# Editing a minibinder against a Variovorax SMI1/KNR4 family protein

The surface this binder covers on its target, an SMI1/KNR4 family protein from Variovorax, centers on a short exposed strand and its flanking loops. Beside the strand lies a hydrophobic pocket, and farther along is a largely nonpolar patch where a helix meets neighboring loops. The 78-residue minibinder pairs its N-terminal segment with the strand, rests its first helix against the loop that follows, and brings its third helix to the patch.

Target sequence: MQIIVSSLEDVGFLRADVADAAAGLTRLGIATDSQMGSFYLRYDGPLSSENTGFVLLDVAGARPQESIEASTALVRRKFGWPERYVVLTSFLGGGVMVYDISTEQVYGVDFEGGDALLKNGQLEPRYPSFLEFLRFFFGDASAIV

Starting binder sequence: MAIVVKAFQPVEELTLEQLEAYAKNLSLQTGNPDPLAEFKAAKAAGASLEELRELMRKIVEEVEGYQESRLKRIFGLN

In silico complex, binder last:
């Protein structure tokens, strides 16, 4: 699978060291040929766009505000989330966007009850796929699957 | 086409177009129109690129403080 986001085709957004990203994805249990894996093997985060206040995090990094891996570890420790769920975005506006490894669906989770709904399987996905979330985030994204 | 920037990228590396897009992003992050409105007002008043970068550094610092407060609230850290 190859995912192309036209606004990210400038050199400054392209992933230089694919091995580091692949290692981070493996630690999270995310297949490199998944929608999320394919995106992060090509593009280097963290990223902000003019379309939303969320920051789309990079896979690895030391600070929770700057990585999916660190943010996911934090919510797993605090809220006991199942391993199928990983955090995609910064903790802003009372919530986060969450990726489901098993389905590639994306949830909008507020921490005023949405975390419990997610854990109990009662929350409906906000986006049917990671690609649809990318189209929201970048506004002009196109994907080649 | 949405303008994208690297999050936490130094403002010294951003073009005028990218700075305005970042100010818009910061307003959306906080739900506060002031970052974008202040940037646009300074630009309209003829602020130099360096003056706009200085303004953006202050705004980024304020947003980072807001984000830290939100994390402390969500995770109960004090």

All structures here are computed, and the effect of each edit is inferred from a predicted interface rather than measured. Each mutant is made from the best design so far and compared with it. Edits always refer to binder residues.

## L28→H + Q29→F

The pair L28→H + Q29→F leaves predicted affinity about the same. In the binder's first helix, L28 rests on target T52 and Q29 on target G53. The histidine spreads across target N51, T52 and G53 and hydrogen-bonds to the E50 backbone, while the phenylalanine reaches target L92. A broader footprint does not guarantee a better interface, and neither edit is kept.

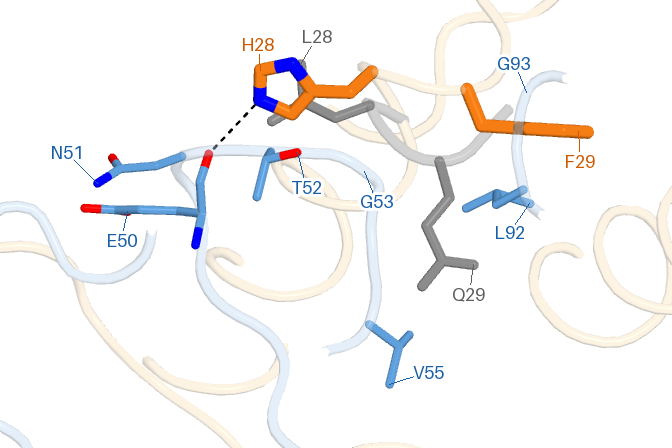
L28→H + Q29→F near target E50 to G53 and L92, with old side chains in gray, new ones in orange and target residues in blue. These views use one predicted model apiece and draw its polar contacts as dashes; some don't hold up in repeat predictions, and the text doesn't count them.

## L28→N

L28→N is predicted to be tolerated, without benefit. Asparagine keeps the leucine's contact with target T52 and adds a hydrogen bond to the target E50 backbone. Such a bond may do little more than replace one with water, which would fit the histidine result too. Leucine stays.

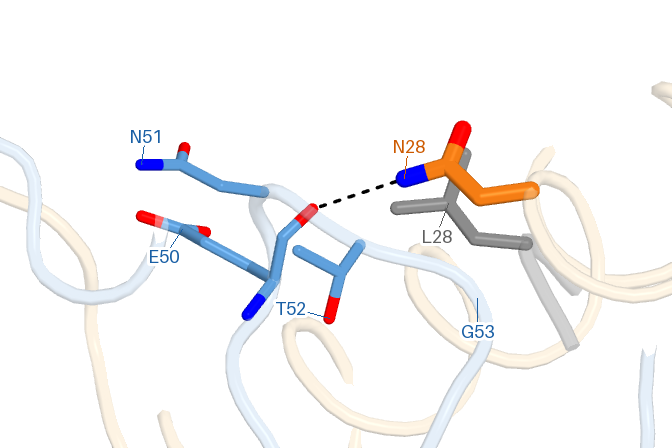
L28→N beside target E50, N51, T52 and G53.

## P35→Y

With P35→Y, expected affinity is essentially unchanged. The position lies in the binder's second helix, where neither proline nor tyrosine makes lasting contact with the target. Binder F8 loses touch with target E66 at no apparent cost, and the edit is set aside.

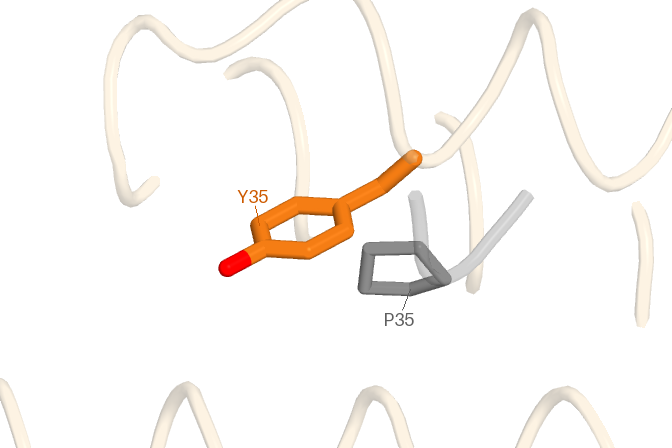
P35→Y, with no target residue close enough to be drawn.

## A2→Q + V5→D

The mutant A2→Q + V5→D is a poorer predicted binder and is discarded. Beforehand, the backbone of binder A2, in the N-terminal loop, hydrogen-bonds to target D140, and binder V5 pairs backbone to backbone with target S48. Afterward the binder cannot be placed reliably. Aspartate is a poor strand former and may unsettle the pairing, but the effects of the two edits cannot be separated.

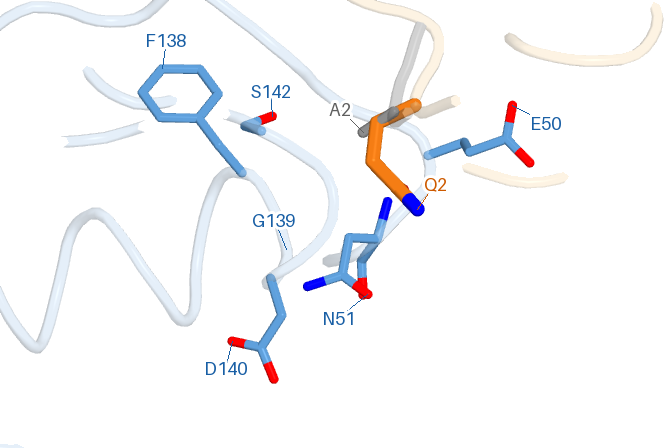
A2→Q near target E50, N51, F138 and D140.

## V4→M

V4→M is expected to reduce affinity. From the binder's strand, valine points into the pocket formed by target L8, F13, L47 and F138. With methionine, the binding arrangement becomes uncertain. Both residues are hydrophobic, so shape is the likelier issue: valine is compact, β-branched and suited to strands, whereas methionine is long and flexible. Valine is retained.

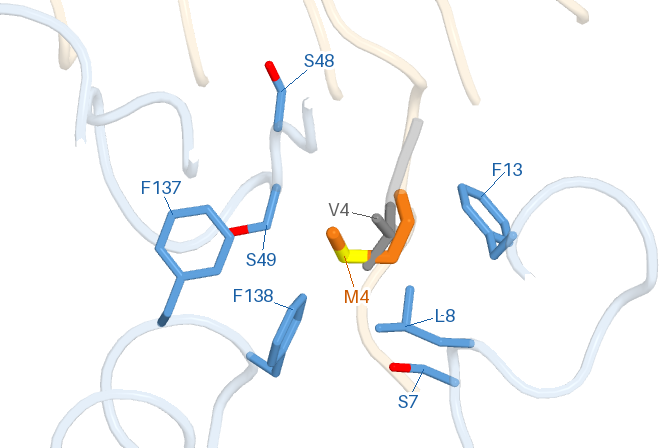
V4→M among target L8, F13, S49, F137 and F138.

## F75→M

After F75→M, predicted affinity holds level. Phenylalanine in the binder's third helix lies against target L74, V75, K78, F79 and F91, and methionine reaches all of these except V75. This patch seems to accept a large nonpolar side chain with or without a ring. The edit is not carried forward.

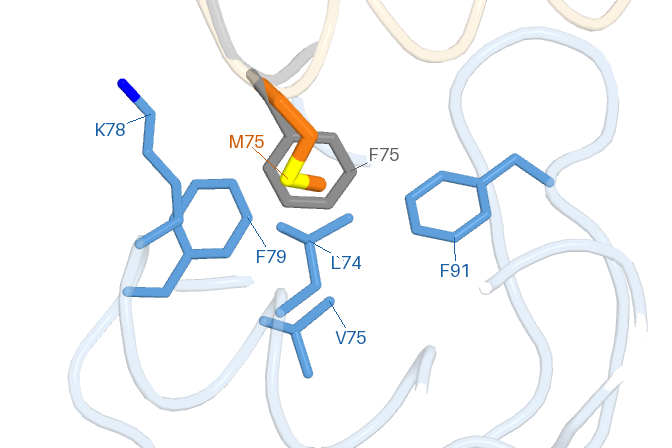
F75→M against target L74, V75, K78, F79 and F91.

## A7→L

A7→L makes neither a better nor a poorer predicted binder. Just past the binder's strand, alanine touches target P46 and L47 and forms a backbone hydrogen bond with P46. Leucine preserves that bond and meets target P46, S48 and V55. The shared backbone interaction may matter more than side-chain size, and alanine remains.

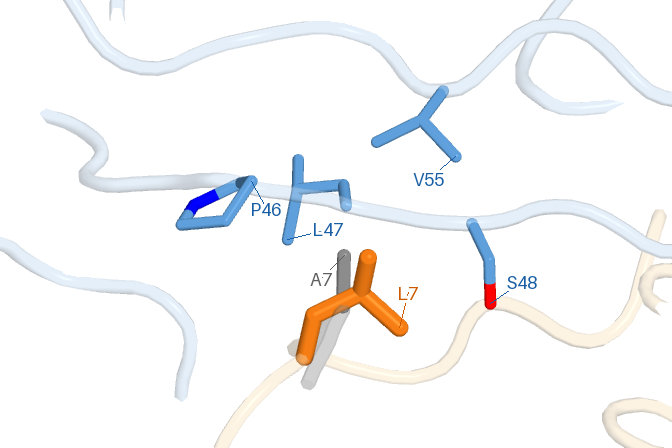
A7→L beside target P46, L47, S48 and V55.

## Q67→Y

Q67→Y is predicted to be neutral. Glutamine in the third helix has no consistent partner, whereas tyrosine reaches target Q65, S90, F91 and L92. Meanwhile, binder F8 leaves target P46 and E66, and binder L71 leaves target Q65. Gains and losses may cancel, and the starting sequence is still the best design so far.

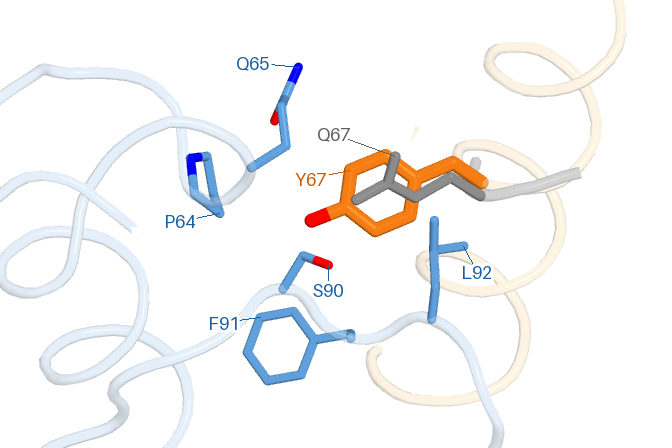
Q67→Y near target P64, Q65, S90, F91 and L92.

## N25→A

With N25→A, predicted affinity rises sharply. Asparagine in the first helix hydrogen-bonds to the backbone of target S49 and T52, while alanine only grazes that stretch. New contacts appear around it: binder A2 with target N51, binder V4 with target S49, and binder A21 with target E50. Farther away, binder L71 loses target Q65.

A plausible reading is that the smaller residue lets helix and strand settle more closely around the target loop. Alanine also favors helices and avoids the cost of stripping water from an amide. This mutant becomes the best design so far.

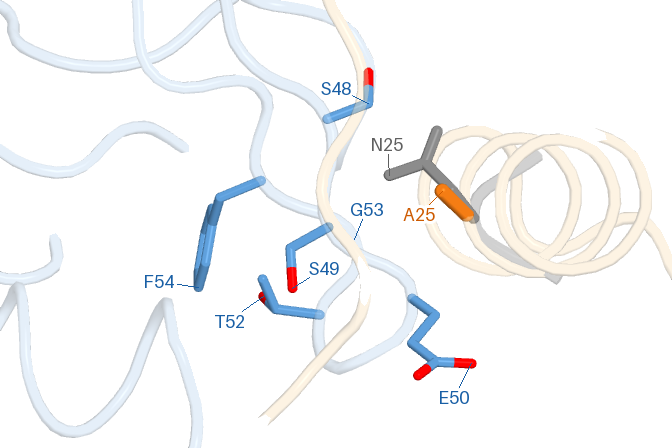
N25→A facing target S48, S49, E50 and T52.

## M1→Q

M1→Q is predicted to be tolerated but brings no gain. Methionine at the binder's N-terminus touches target S7, F138 and D140. Glutamine stays against target S7 and hydrogen-bonds to S6, in what looks like an even exchange of packing for polar contact. Methionine is kept.

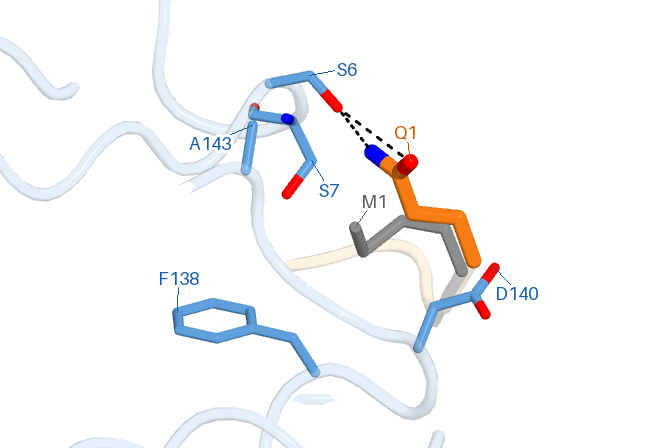
M1→Q near target S6, S7, F138 and D140.

## V5→L

V5→L is predicted to be damaging and is not kept. The backbone hydrogen bond to target S48 survives, but its neighbors shift: binder A2 loses target F138, binder K6 loses target G45, and binder V4 trades target S49 for F13. Leucine, like the aspartate tried earlier, lacks valine's β-branch, so it may hold the strand less well in its pairing conformation.

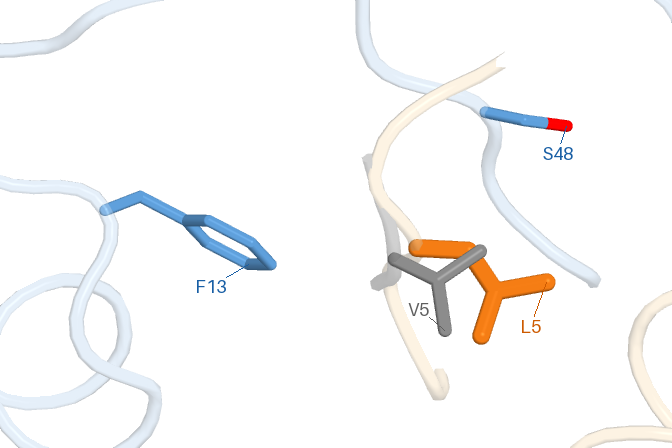
V5→L beside target F13 and S48.

## L71→H

Following L71→H, predicted affinity falls. Leucine in the third helix contacts target P64 and F91, but histidine retains only F91. Binder Q29, V63 and Y66 also lose contact with target L92. A flat, polar ring probably suits the space between the target's proline and phenylalanine less well than an aliphatic side chain does. The edit is dropped.

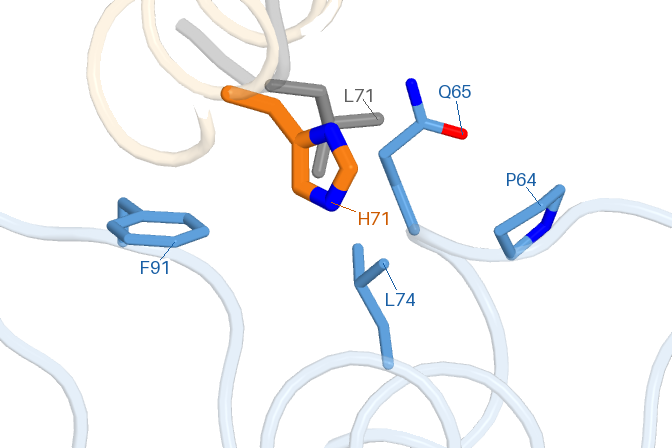
L71→H among target P64, Q65, L74 and F91.

## I3→E

I3→E is expected to reduce affinity greatly. Isoleucine, just before the binder's strand, lies against target E50 and hydrogen-bonds to it through the backbone. The mutant yields no dependable placement from which to read contacts. Glutamate would put one negative charge beside another while removing nonpolar packing, a likely source of the loss. Isoleucine stays.

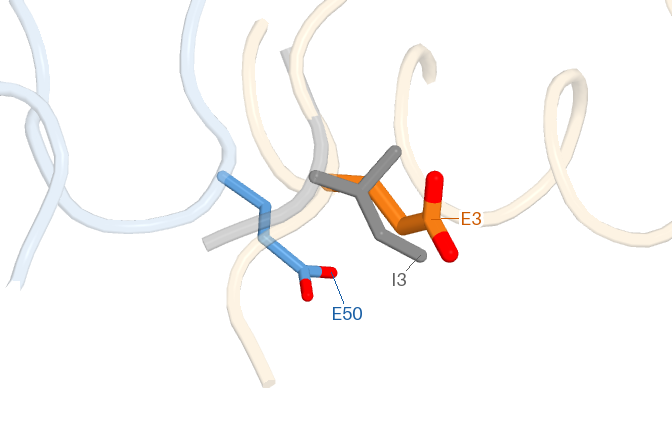
I3→E next to target E50.

## K24→H + Q29→P

Together, K24→H + Q29→P give a much poorer predicted binder. In the first helix, lysine's packing against target E50 gives way to a histidine hydrogen bond with that residue's backbone. Binder Q29 now hydrogen-bonds to target S48 and touches G53, V55 and L92, of which proline keeps only G53 and L92. Proline may distort the helix, and removing a positive charge near target E50 may also hurt. Neither edit is tested alone, and both are rejected.

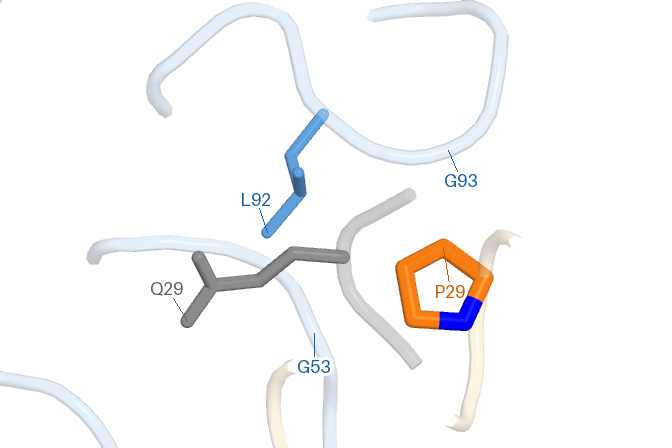
Q29→P near target G53, L92 and G93, with the old binder laid onto the new pose.

## I3→V + A21→L

The combination I3→V + A21→L is predicted to be severely damaging. Binder I3 and A21 both touch target E50, from the N-terminal loop and the first helix respectively, and the mutant's position on the target is unresolved. Valine may cover the glutamate less well, or leucine may crowd a gap sized for alanine. The cause could be either or both, so neither takes the blame alone, and the pair is discarded.

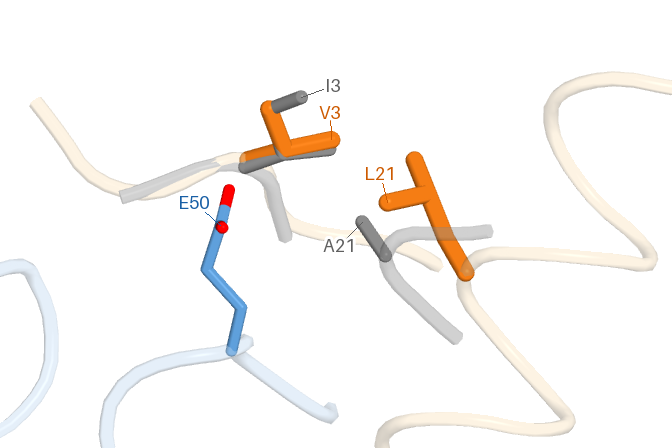
I3→V + A21→L around target E50.

## L71→I

L71→I is expected to enhance affinity. Isoleucine keeps the leucine's contacts with target P64 and F91 and adds Q65. The two side chains have the same size and similar hydrophobicity, which suggests that branching closer to the backbone fits this site better. The edit joins N25→A in the best design so far.

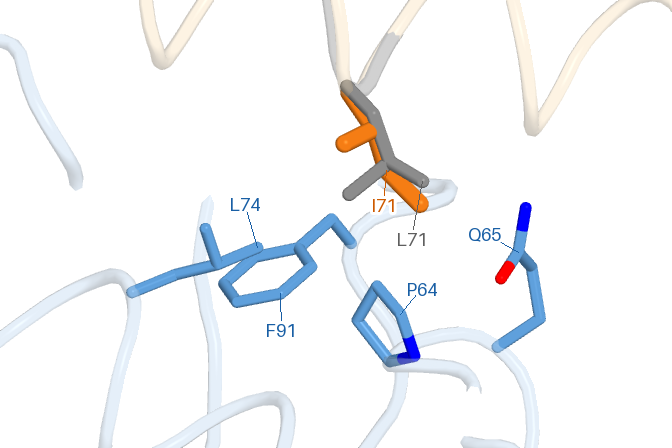
L71→I among target P64, Q65, L74 and F91.

## R70→L + I71→L

R70→L + I71→L, which includes a reversal of the previous edit, leaves expected affinity about where it was. Arginine in the third helix lies against target F91 and hydrogen-bonds to the backbone of F91 and G93, whereas leucine keeps only the packing. Binder position 71 loses target P64, binder Q29, V63 and Y66 lose target L92, and binder F8 gains target P46 and E66. Since leucine was the less favorable choice at 71, R70→L may be offsetting a loss. The pair is not adopted.

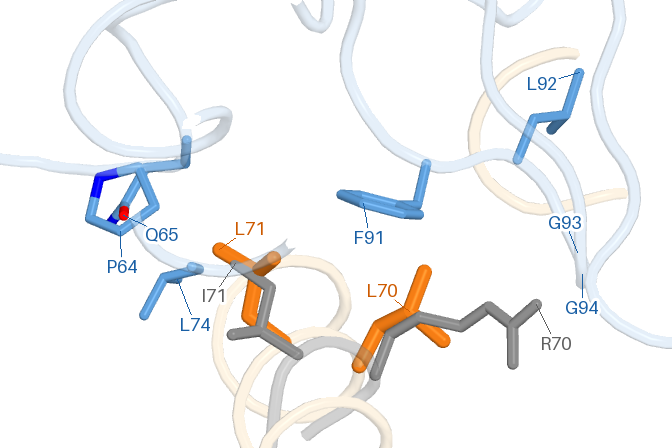
R70→L + I71→L near target P64, Q65, F91, L92 and G93.

## M1→Q on the I71 background

M1→Q, now made with binder I71 in place, again has little effect on predicted affinity. Methionine's contacts with target F138 and D140 are replaced by a glutamine contact with target S7. The terminus appears able to rest in either place, and the best design so far is unchanged.

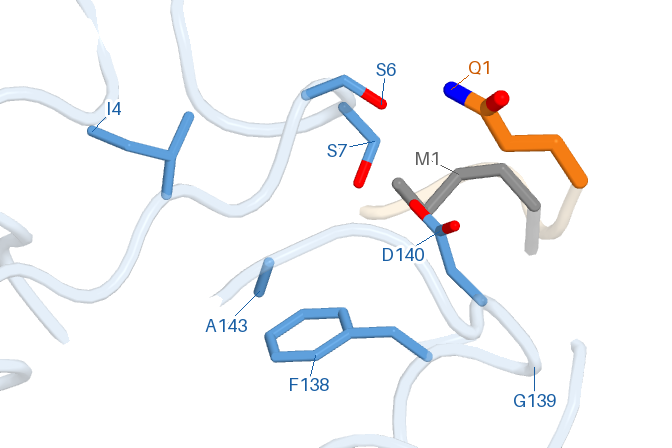
M1→Q near target S6, S7, F138 and D140.

## M1→Q + R70→L

M1→Q + R70→L is predicted to be advantageous, and both edits are kept. Glutamine gives up methionine's contacts with target F138 and D140 for a hydrogen bond to target S7. Leucine sheds arginine's hydrogen bonds to the target backbone but remains against target F91.

Because M1→Q alone is neutral on this background, the comparison points to R70→L, although it may need the glutamine alongside it. A nonpolar side chain could be cheaper to bury against an aromatic ring, but the contacts alone do not explain the gain. Binder Q29, V63 and Y66 lose target L92 here just as they do with L71→H, so that loss probably does not account for the histidine result.

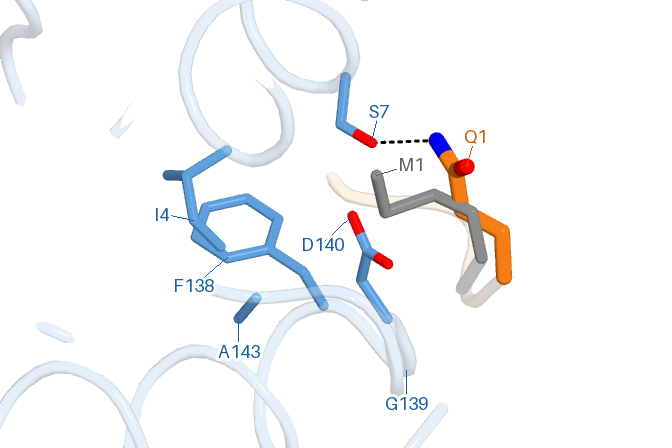
M1→Q near target I4, S7, F138 and D140.

## The final design

The best design overall carries M1→Q + N25→A + R70→L + L71→I. It is a far better predicted binder than the start, and its interface is modelled with confidence.

Final binder sequence: QAIVVKAFQPVEELTLEQLEAYAKALSLQTGNPDPLAEFKAAKAAGASLEELRELMRKIVEEVEGYQESLIKRIFGLN

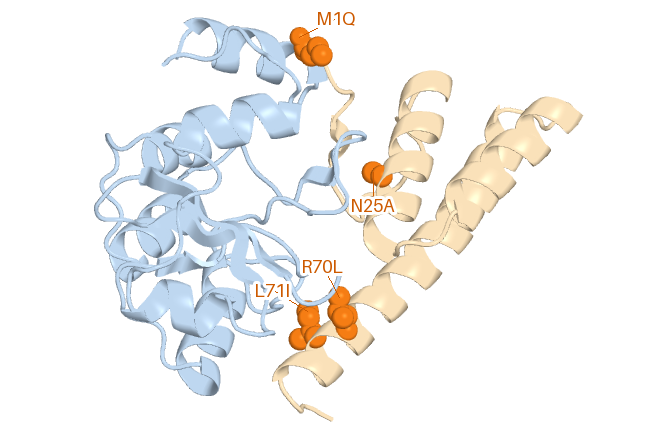
The whole final complex, with the target in pale blue, the binder in pale orange and the side chains that differ from the start as orange spheres.

## What this target wants from a binder

The predictions favor an extended segment whose backbone pairs with target E50, S48 and P46, through binder I3, V5 and A7. They prefer β-branched hydrophobic residues at binder positions 3 to 5, with V4 in the pocket around target F13, L47 and F138. Glutamate at 3, methionine at 4 and leucine at 5 each lower predicted affinity. Binder K6 forms a salt bridge with target D44, though no mutant tests its value.

In the first helix, the clearest preference is for a small residue, alanine, at binder position 25, even at the expense of hydrogen bonds. Bulk at 21, loss of the lysine at 24 and proline at 29 deserve caution, although each appears only in a paired edit.

In the third helix, the predictions favor nonpolar side chains around target F91. For the binder, that means isoleucine over leucine or histidine at 71, phenylalanine or methionine at 75, and leucine at 70, at least alongside Q1. Binder positions 1, 7, 28, 35 and 67 accept the single edits tried without predicted gain, so added contacts alone are a poor reason to choose a residue.